# A helical minibinder on an Enterococcus toxin

Our target was a toxin from Enterococcus, or possibly one domain of it: MDFISKELYFEAFNLSNELIKEVAYYSLENIQQVKCFDIEKYVKEVEDVEFVEYTFQKQLRRRMLGSTSKVYNEVIITTNKELMLERKNFTKMHEVTHYYIDIPKINSNTHTFSDMILENSYFPEE

Our starting binder was a minibinder of 72 residues: NRSPAGIYLLRLIANGDILANMANNPSFSPEIREDAREILEETASKIRELIESGELTPEERAEAREYLRELQ

A model of the two together, with the target as the first chain:
Amino acid sequence: MDFISKELYFEAFNLSNELIKEVAYYSLENIQQVKCFDIEKYVKEVEDVEFVEYTFQKQLRRRMLGSTSKVYNEVIITTNKELMLERKNFTKMHEVTHYYIDIPKINSNTHTFSDMILENSYFPEE
Amino acid sequence: NRSPAGIYLLRLIANGDILANMANNPSFSPEIREDAREILEETASKIRELIESGELTPEERAEAREYLRELQ
């Protein structure tokens, strides 16, 4: 099963010290000043990964956090556009983990790791 | 090196794969799975339109046709 519970999702989010050092160097930042945006920019520009925010339709909009897709020689990280901002950033970092750990293991032309919502607490309240 | 049409194709395929994952996930209700299938069919139609548009390279058209075949 590709689902990650909310608690495991938070615990499984982990970027290596080596990645953070590379990001700091690329961004001309101290390691302690590296932010999610800096990591996203590095992965976008150095790894050539596409980041897309997508509005899921109908009932699907309340069930998706994000996904990492291999599509032939390209990788696309998709995030649910309707997530609260802090959760969007956290989701993107989790999907970056799929890019570094899981995508290299895939031999097929297309494959997607999807992370789905078990609760509605990730959406903005009005 | 992909054109805007080629980038659009990659996005459509990624969306299609996400929707297929949702449509085939037994943790979702039948209603949610059917919604995913409906949107997947719309996505497949957009891929077919893109193939016929003449905007894709021969290699990109082959990728698109292969993906549509895998959806069957």
């Amino acid at each position: 099963m590709d689902f990650i519970s909310k608690e495991l999702y938070f615990e499984a989010f982990n970027l290596s010290n080596e990645l953070i050092k590379e990001v700091a160097y690329y961004s001309l930042e101290n390691i302690q000043q590296v932010k999610c945006f800096d990591i996203e920019k590095y992965v976008k520009e150095v790894e050539d990964v596409e980041f897309v925010e997508y509005t899921f339709q109908k009932q699907l909009r309340r069930r998706m956090l994000g996904s990492t897709s291999k599509v032939y020689n390209e990788v696309i990280i998709t995030t649910n556009k309707e997530l609260m901002l802090e959760r969007k950033n956290f989701t993107k970092m989790h999907e970056v983990t799929h890019y570094y750990i899981d995508i290299p293991k895939i031999n097929s032309n297309t494959h997607t790791f999807s992370d789905m919502i078990l609760e509605n607490s990730y959406f903005p309240e009005e | 090196n992909r054109s805007p049409a080629g980038i659009y194709l990659l996005r459509l395929i990624a969306n299609g794969d996400i929707l297929a994952n949702m449509a085939n996930n037994p943790s979702f209700s039948p209603e949610i799975r059917e919604d995913a299938r409906e949107i997947l069919e719309e996505t497949a139609s957009k891929i077919r339109e893109l193939i016929e548009s003449g905007e894709l390279t021969p290699e990109e058209r082959a990728e698109a046709r292969e993906y549509l075949r895998e959806l069957q």

At the site, the binder's first helix lay across target strands, reaching V52, V71, I76 and T112, and met a greasy patch formed by the target's F56, L60, M64 and M116. Its second helix ran beside target residues Q57 to R63, and its third touched target Y72.

The structures and effects that follow are all model predictions, and none was tested by experiment. Every mutation was in the binder, and each design was compared with the parent, the best design up to that point.

## Helix 1 and the middle of the site

We began with I18->Y + A36->M. Binder I18, on helix 1, packed against the target's F56, M64, S67 and T78, while A36, on helix 2, touched target L60. By prediction, this variant may well bind far less tightly than the parent. No reliable bound arrangement emerged, so there were no new contacts to inspect. Both side chains grew, and either could have crowded the interface.

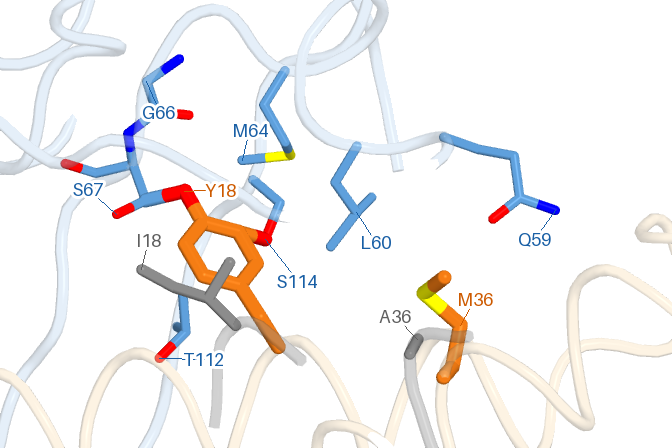
I18->Y + A36->M near target L60, M64 and S67, with old side chains in gray, new ones in orange and target residues in blue. Here and below, any dashes link polar atoms that lie close in one sampled model; the discussion ignores those that don't recur across predictions.

Next came I13->L, at a helix 1 position that rested on target V71. In the model, the variant engaged the target less strongly than the parent did. Leucine kept V71 and also reached target Y72, so the contacts did not explain the decline. Touching more of the target was no guarantee of improvement.

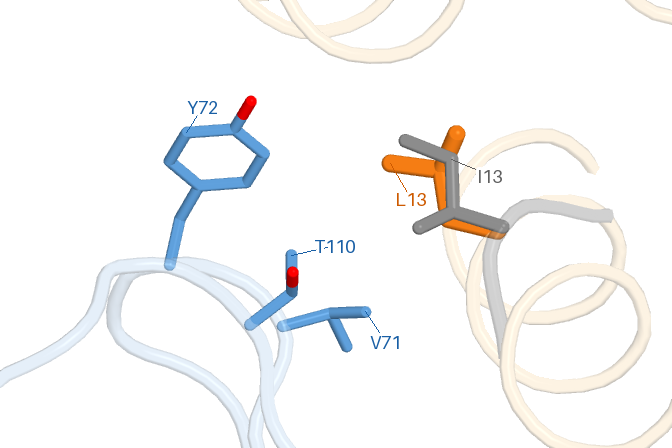
I13->L beside target V71, Y72 and T110.

In I18->M + N25->Q, the central isoleucine changed along with a loop asparagine that only grazed target M116. The prediction was for weaker binding than the parent's. Glutamine settled against the target's M116 and L118, while methionine held F56, S67 and T78 but lost M64. A flexible chain may have filled the central space less well, though the two effects could not be separated.

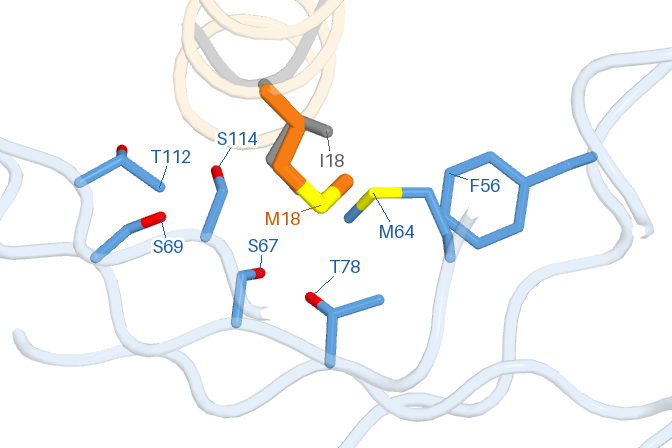
I18->M among target F56, M64, S67 and T78.

I18->L changed only the branching of the side chain lying on target F56, M64, S67 and T78. Carrying it, the modelled complex appeared far less stable than the parent's. Leucine left T78 for the target's T112 and S114, and binder N21 lost its hydrogen bond to S114. Leucine and isoleucine have the same size and similar greasiness, so shape was probably what mattered here.

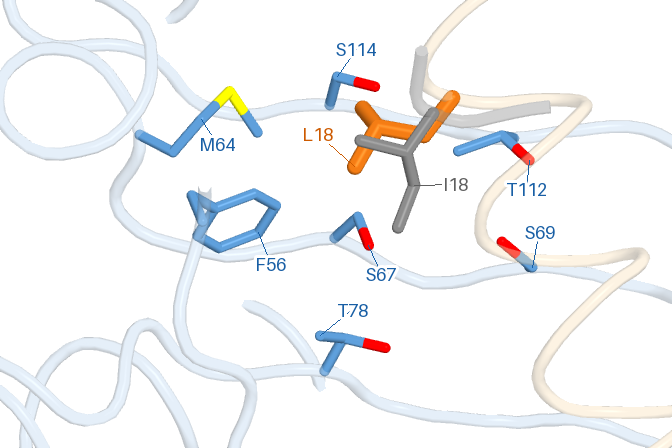
I18->L among target F56, M64, T78, T112 and S114.

## Around the target's Q59 and R63

On helix 2, we came to E31->F, where the glutamate just brushed target Q59. The variant's predicted engagement with the target faded. The ring found no lasting partner, and the bond from binder N21 to target S114 disappeared. Exposing a greasy group where it had nothing to cover probably offered no return.

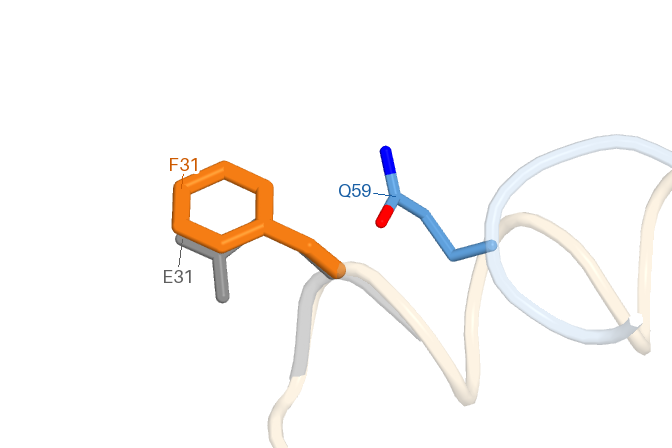
E31->F near target Q59.

M22->F replaced a helix 1 methionine that lay on the target's L60, M64 and M116. The computed grip on the target tightened. Phenylalanine kept those partners and added target R63, although a few contacts elsewhere lapsed, including that of binder I39 with target L60. A broad, rigid ring plausibly covered this patch better, with the long arginine side chain lying alongside. This design became the parent.

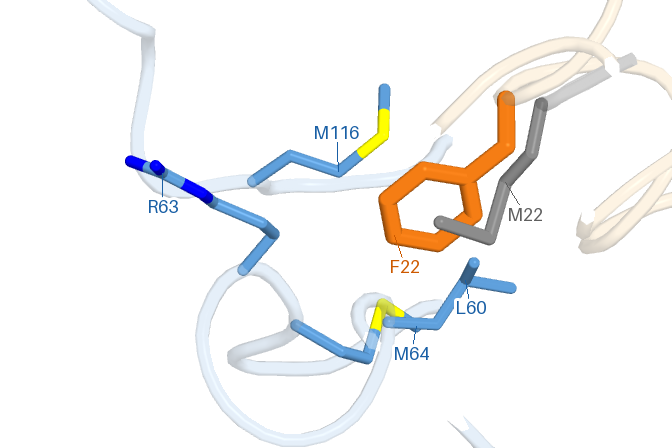
M22->F among target L60, R63, M64 and M116.

Then came D17->L + I32->W. On helix 1, D17 hydrogen-bonded to the target's T112 and H111 backbone; on helix 2, I32 leaned on target Q59. The model suggested that this variant may well bind far less tightly than the parent. Tryptophan bonded to Q59 and touched target R63, but leucine merely packed against target T110 and T112, and binder N21 lost its bond to the T112 backbone. Stripping polar partners from that strand was a likely cost, though the bulky tryptophan may have contributed.

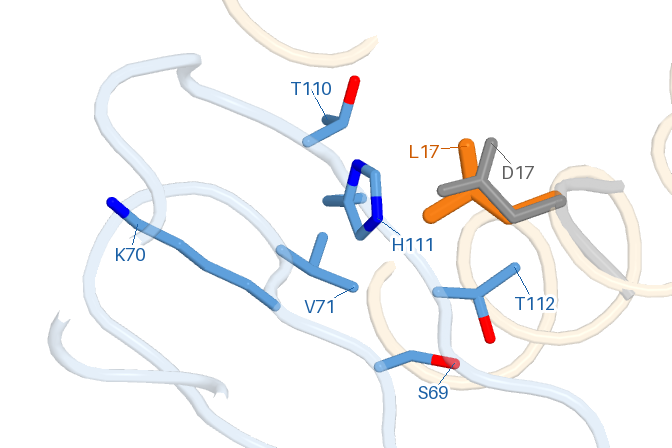
D17->L beside target T110, H111 and T112.

## Helix 3, the greasy patch and the flanking loops

I7->K + E63->Q paired a helix 1 residue that had no regular target contact with a helix 3 glutamate that packed on target Y72 and bonded to it through the binder's backbone. This variant was predicted to engage the target more strongly than the parent did. Lysine made no lasting contact, and glutamine behaved as glutamate had. Elsewhere, binder R2 formed a salt bridge with target E74, and binder N15 and L19 reached target F56. Making the binder more positive may have suited this acidic target, but neither mutation could be credited alone. Both were carried forward.

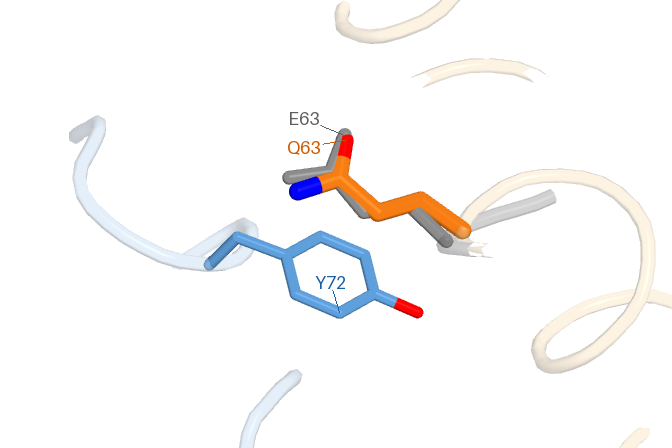
E63->Q beside target Y72.

With F22->R + S27->G, we returned to the ring on target L60, R63, M64 and M116, and to a loop serine that skimmed target L118 and S121. Much weaker binding than the parent's was expected. Arginine kept only L60 and M64, and glycine had no stable contact. A positive charge on a greasy patch, close to the target's own R63, was probably unwelcome; glycine may also have loosened the loop.

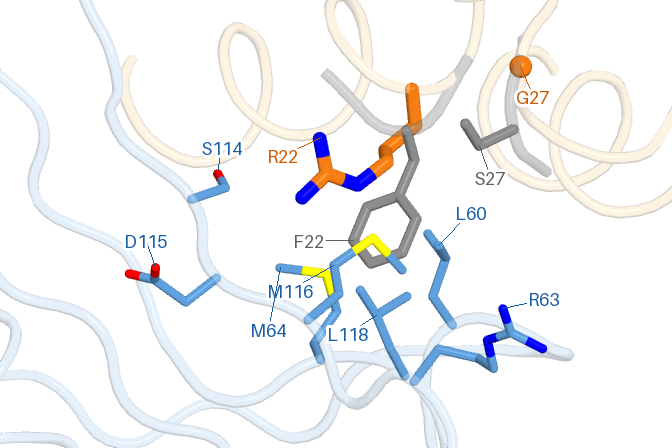
F22->R + S27->G near target L60, R63, M64, M116 and L118.

F22->K + Q63->E changed that same ring and restored the glutamate beside target Y72. Carrying both, the predicted complex appeared much less stable than the parent's. Glutamate kept the Y72 contacts, while lysine touched the target's L60, M64 and M116 but not R63. The result fitted a dislike of positive charge at binder position 22, although undoing part of an earlier successful pair could also have hurt.

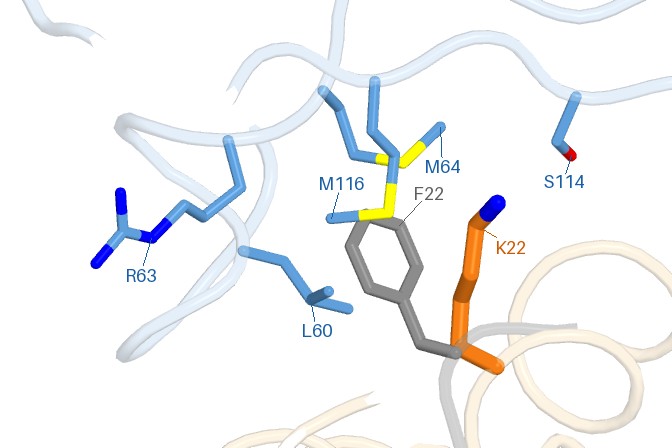
F22->K among target L60, R63, M64 and M116.

N15->R + I39->E involved a helix 1 asparagine against target F56 and a helix 2 isoleucine against target Q57. Engagement with the target was predicted to intensify. Arginine lay along the target's Y54 and F56 and hydrogen-bonded to the T55 backbone, while glutamate kept its packing on Q57 and bonded to that residue's backbone. Long side chains with polar tips seemed to suit this loop, offering both packing and partners for its backbone. The pair entered the parent together, sharing the credit.

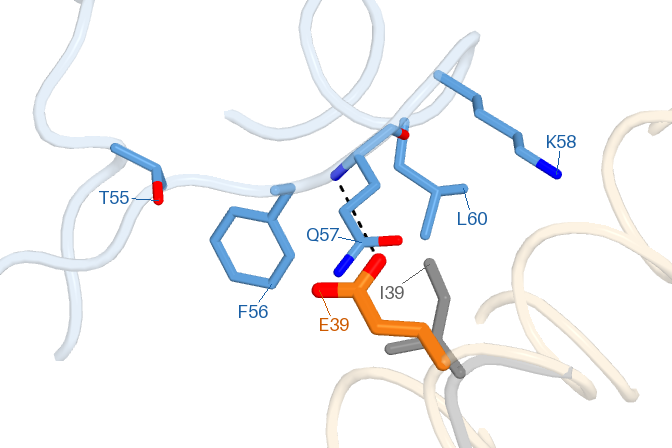
I39->E beside target F56, Q57 and K58.

Back on helix 3, Q63->F replaced the glutamine resting on target Y72. The modelled grip neither tightened nor loosened appreciably. The ring spread over the target's V71, Y72 and N109, but the hydrogen bonds to Y72 from this position's backbone and from binder E66 were gone. New packing may simply have offset lost polar contacts, and the parent was retained.

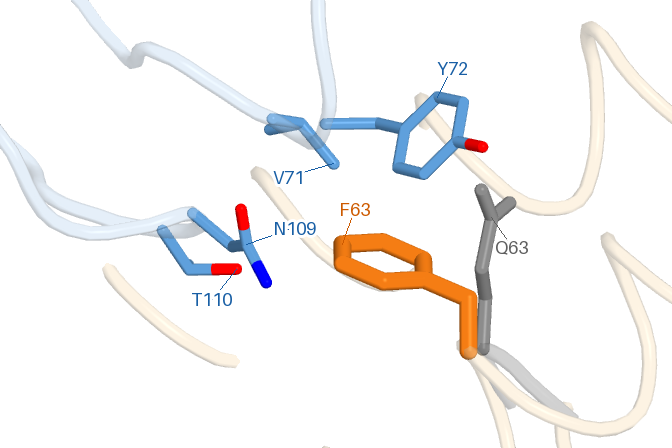
Q63->F near target V71, Y72 and N109.

## The target's strands and the rim of the site

R11->E reversed the charge of a helix 1 arginine that packed on target E50 and V52 and formed a salt bridge with E50. Going by the prediction, this variant may well bind as tightly as the parent. Glutamate kept V52, despite placing a like charge near E50, and binder E39 gained a bond to target Y54. The salt bridge was apparently dispensable, perhaps because it was exposed to water or because other contacts compensated. The parent kept its arginine.

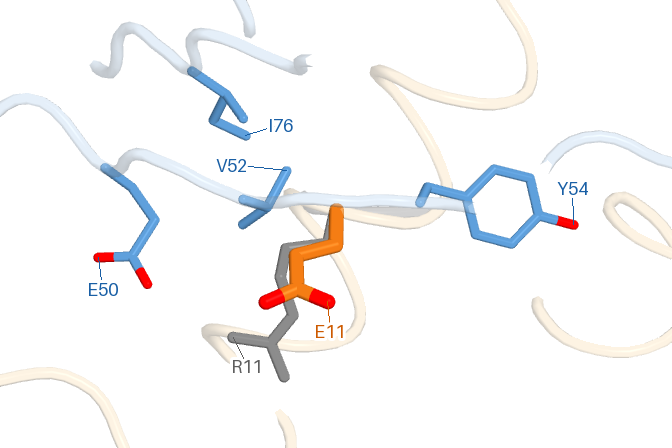
R11->E near target E50, V52 and Y54.

R11->A + F22->Y shortened that arginine and added a hydroxyl to the ring on the greasy patch. In the model, the variant engaged the target far less strongly than the parent did. Alanine lost target E50 and V52, making only a backbone bond to target Y54. Tyrosine kept the greasy partners but traded target R63 for S114. Lost packing or a poorly accommodated hydroxyl could each have been responsible.

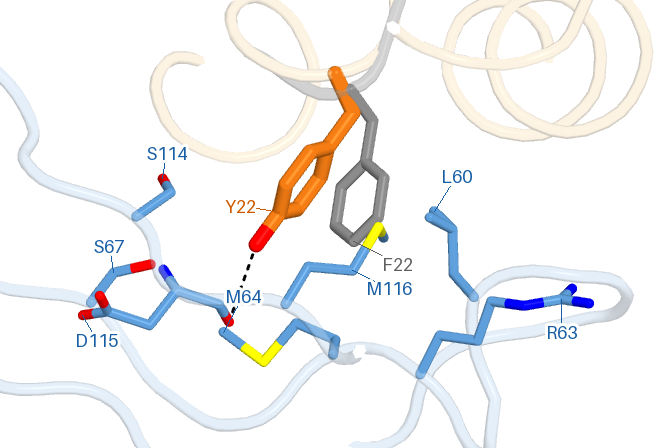
F22->Y among target L60, R63, M64, S114 and M116.

I18->Q + N25->V revisited the central isoleucine and the loop asparagine, which now lightly touched target M116 and L118. Binding was expected to be weaker than the parent's. Glutamine reached target F56, M64 and S67 but not T78, and valine made no persistent contact. A polar amide was probably a poor match for the largely greasy center, although valine's share remained unknown.

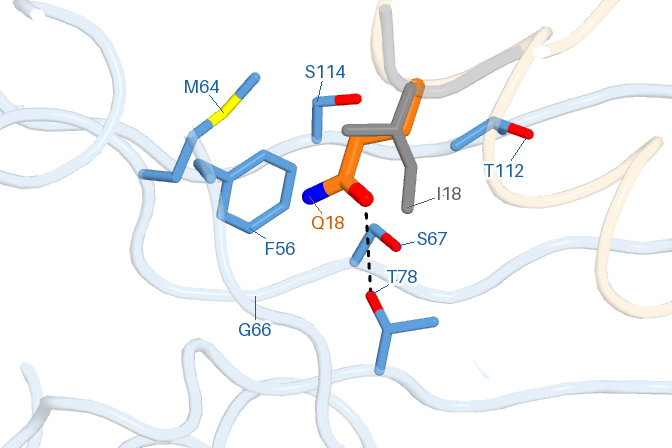
I18->Q among target F56, M64, S67 and T78.

I13->F + I18->V enlarged the residue on target V71 and trimmed the central one. With this pair, the computed complex appeared about as stable as the parent's, which stayed in place. Phenylalanine shifted to target Y72, which lost its bonds to binder Q63 and E66, and valine touched only target F56 and M64. So contact with T78 was apparently not essential. Valine, like isoleucine, branches at the carbon next to the backbone, and that shape may be what position 18 needed, though the new ring could have masked a loss.

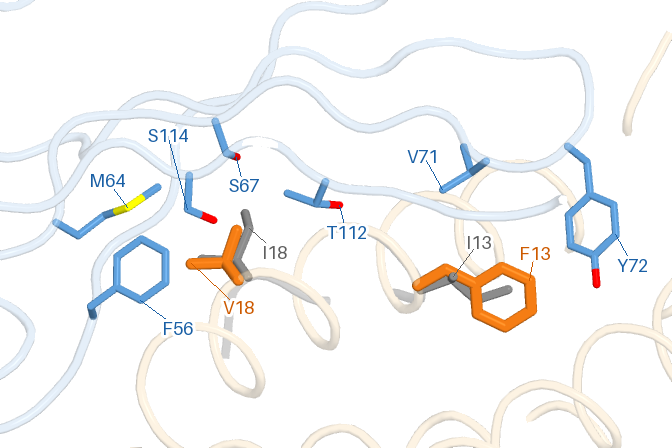
I13->F + I18->V near target F56, M64, V71 and Y72.

On helix 2, I32->E + S45->E changed an isoleucine lying on target Q59 and R63 and a serine with no regular target contact. Predicted engagement remained roughly steady. Binder E32 kept Q59 and formed a salt bridge with R63, while E45 stayed clear of the target. Meanwhile, binder R15 lost its hold on target T55 and F56. Gains and losses may have cancelled, and neither mutation was kept.

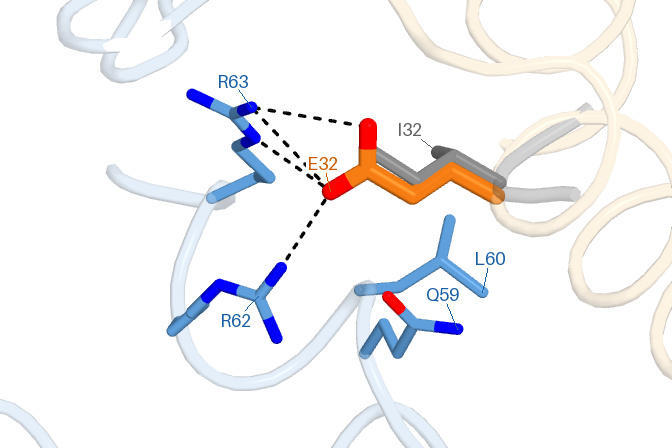
I32->E near target Q59 and R63.

R11->A then appeared by itself, removing the side chain that lay on target E50 and V52. The predicted grip loosened. Once more, alanine offered only a backbone bond to target Y54. Since glutamate had been tolerated, reaching V52 seemed to matter more than charge. The decline was also smaller than with R11->A + F22->Y, suggesting that tyrosine had carried a cost of its own.

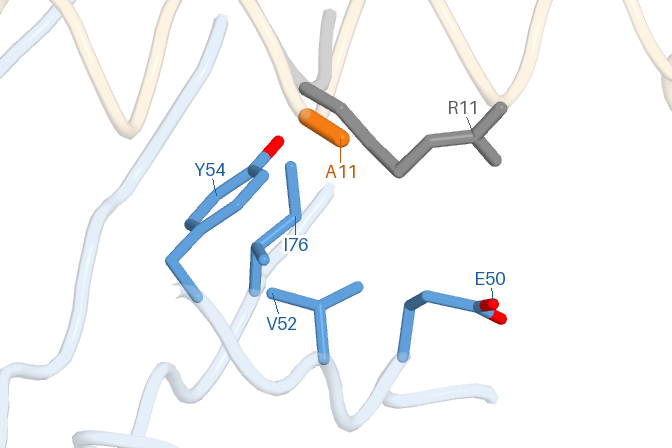
R11->A near target E50, V52 and Y54.

R11->L + I32->Y replaced the same arginine and the isoleucine on target Q59 and R63. This variant, the model indicated, may well bind less tightly than the parent. Leucine packed on target V52 and I76, and tyrosine spread across target Q59, L60, R63 and M116, while binder R15 and N21 lost hydrogen bonds. Similar losses had been tolerated before, so the contacts left the result unexplained. Position 11 may have preferred a polar tip, or position 32 a smaller residue.

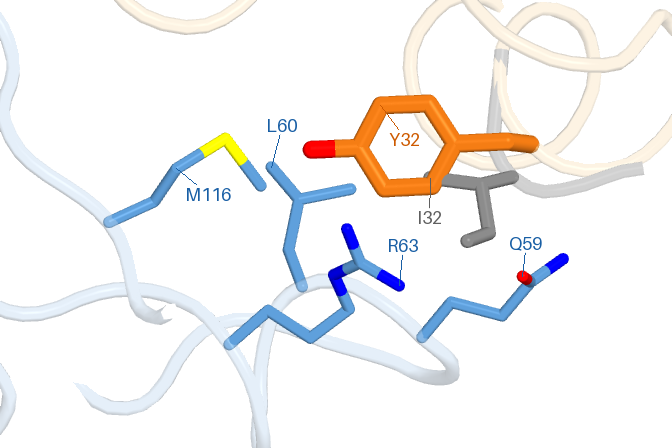
I32->Y among target Q59, L60, R63 and M116.

## The whole interface

The best design carried I7->K + N15->R + M22->F + I39->E + E63->Q. It had a confidently modelled interface and was predicted to bind far better than the starting binder.

Its sequence was: NRSPAGKYLLRLIARGDILANFANNPSFSPEIREDAREELEETASKIRELIESGELTPEERAQAREYLRELQ

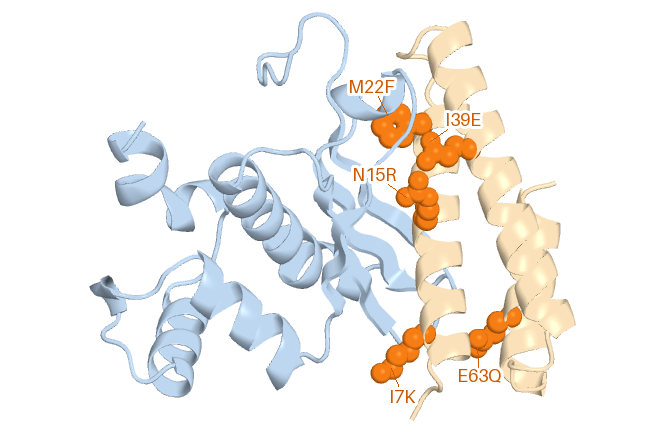
The final complex, with the target in pale blue, the binder in pale orange and side chains that differ from the start as orange spheres.

So what did this target want? The predictions favored a closely fitted, greasy center on helix 1. That meant isoleucine at binder position 18, against target F56 and M64, with valine a possible substitute, and phenylalanine at 22, against target L60, R63, M64 and M116.

Around that center, they favored polar partners: binder D17 and N21 for the target's T112 and S114, and binder R15 with E39 for the target loop from T55 to Q57. Position 11 did best with a long, polar side chain reaching target V52, and either charge served. Binder K7 and Q63 were favored as a pair, while position 63 also tolerated a ring beside target Y72.

The predictions argued against leucine at binder positions 13 and 18, alanine at 11 and an exposed ring at 31. With less certainty, because these came in paired mutations, they also disfavored larger or polar residues at 18, positive charge or a hydroxyl at 22, a greasy residue at 17 and large rings at 32.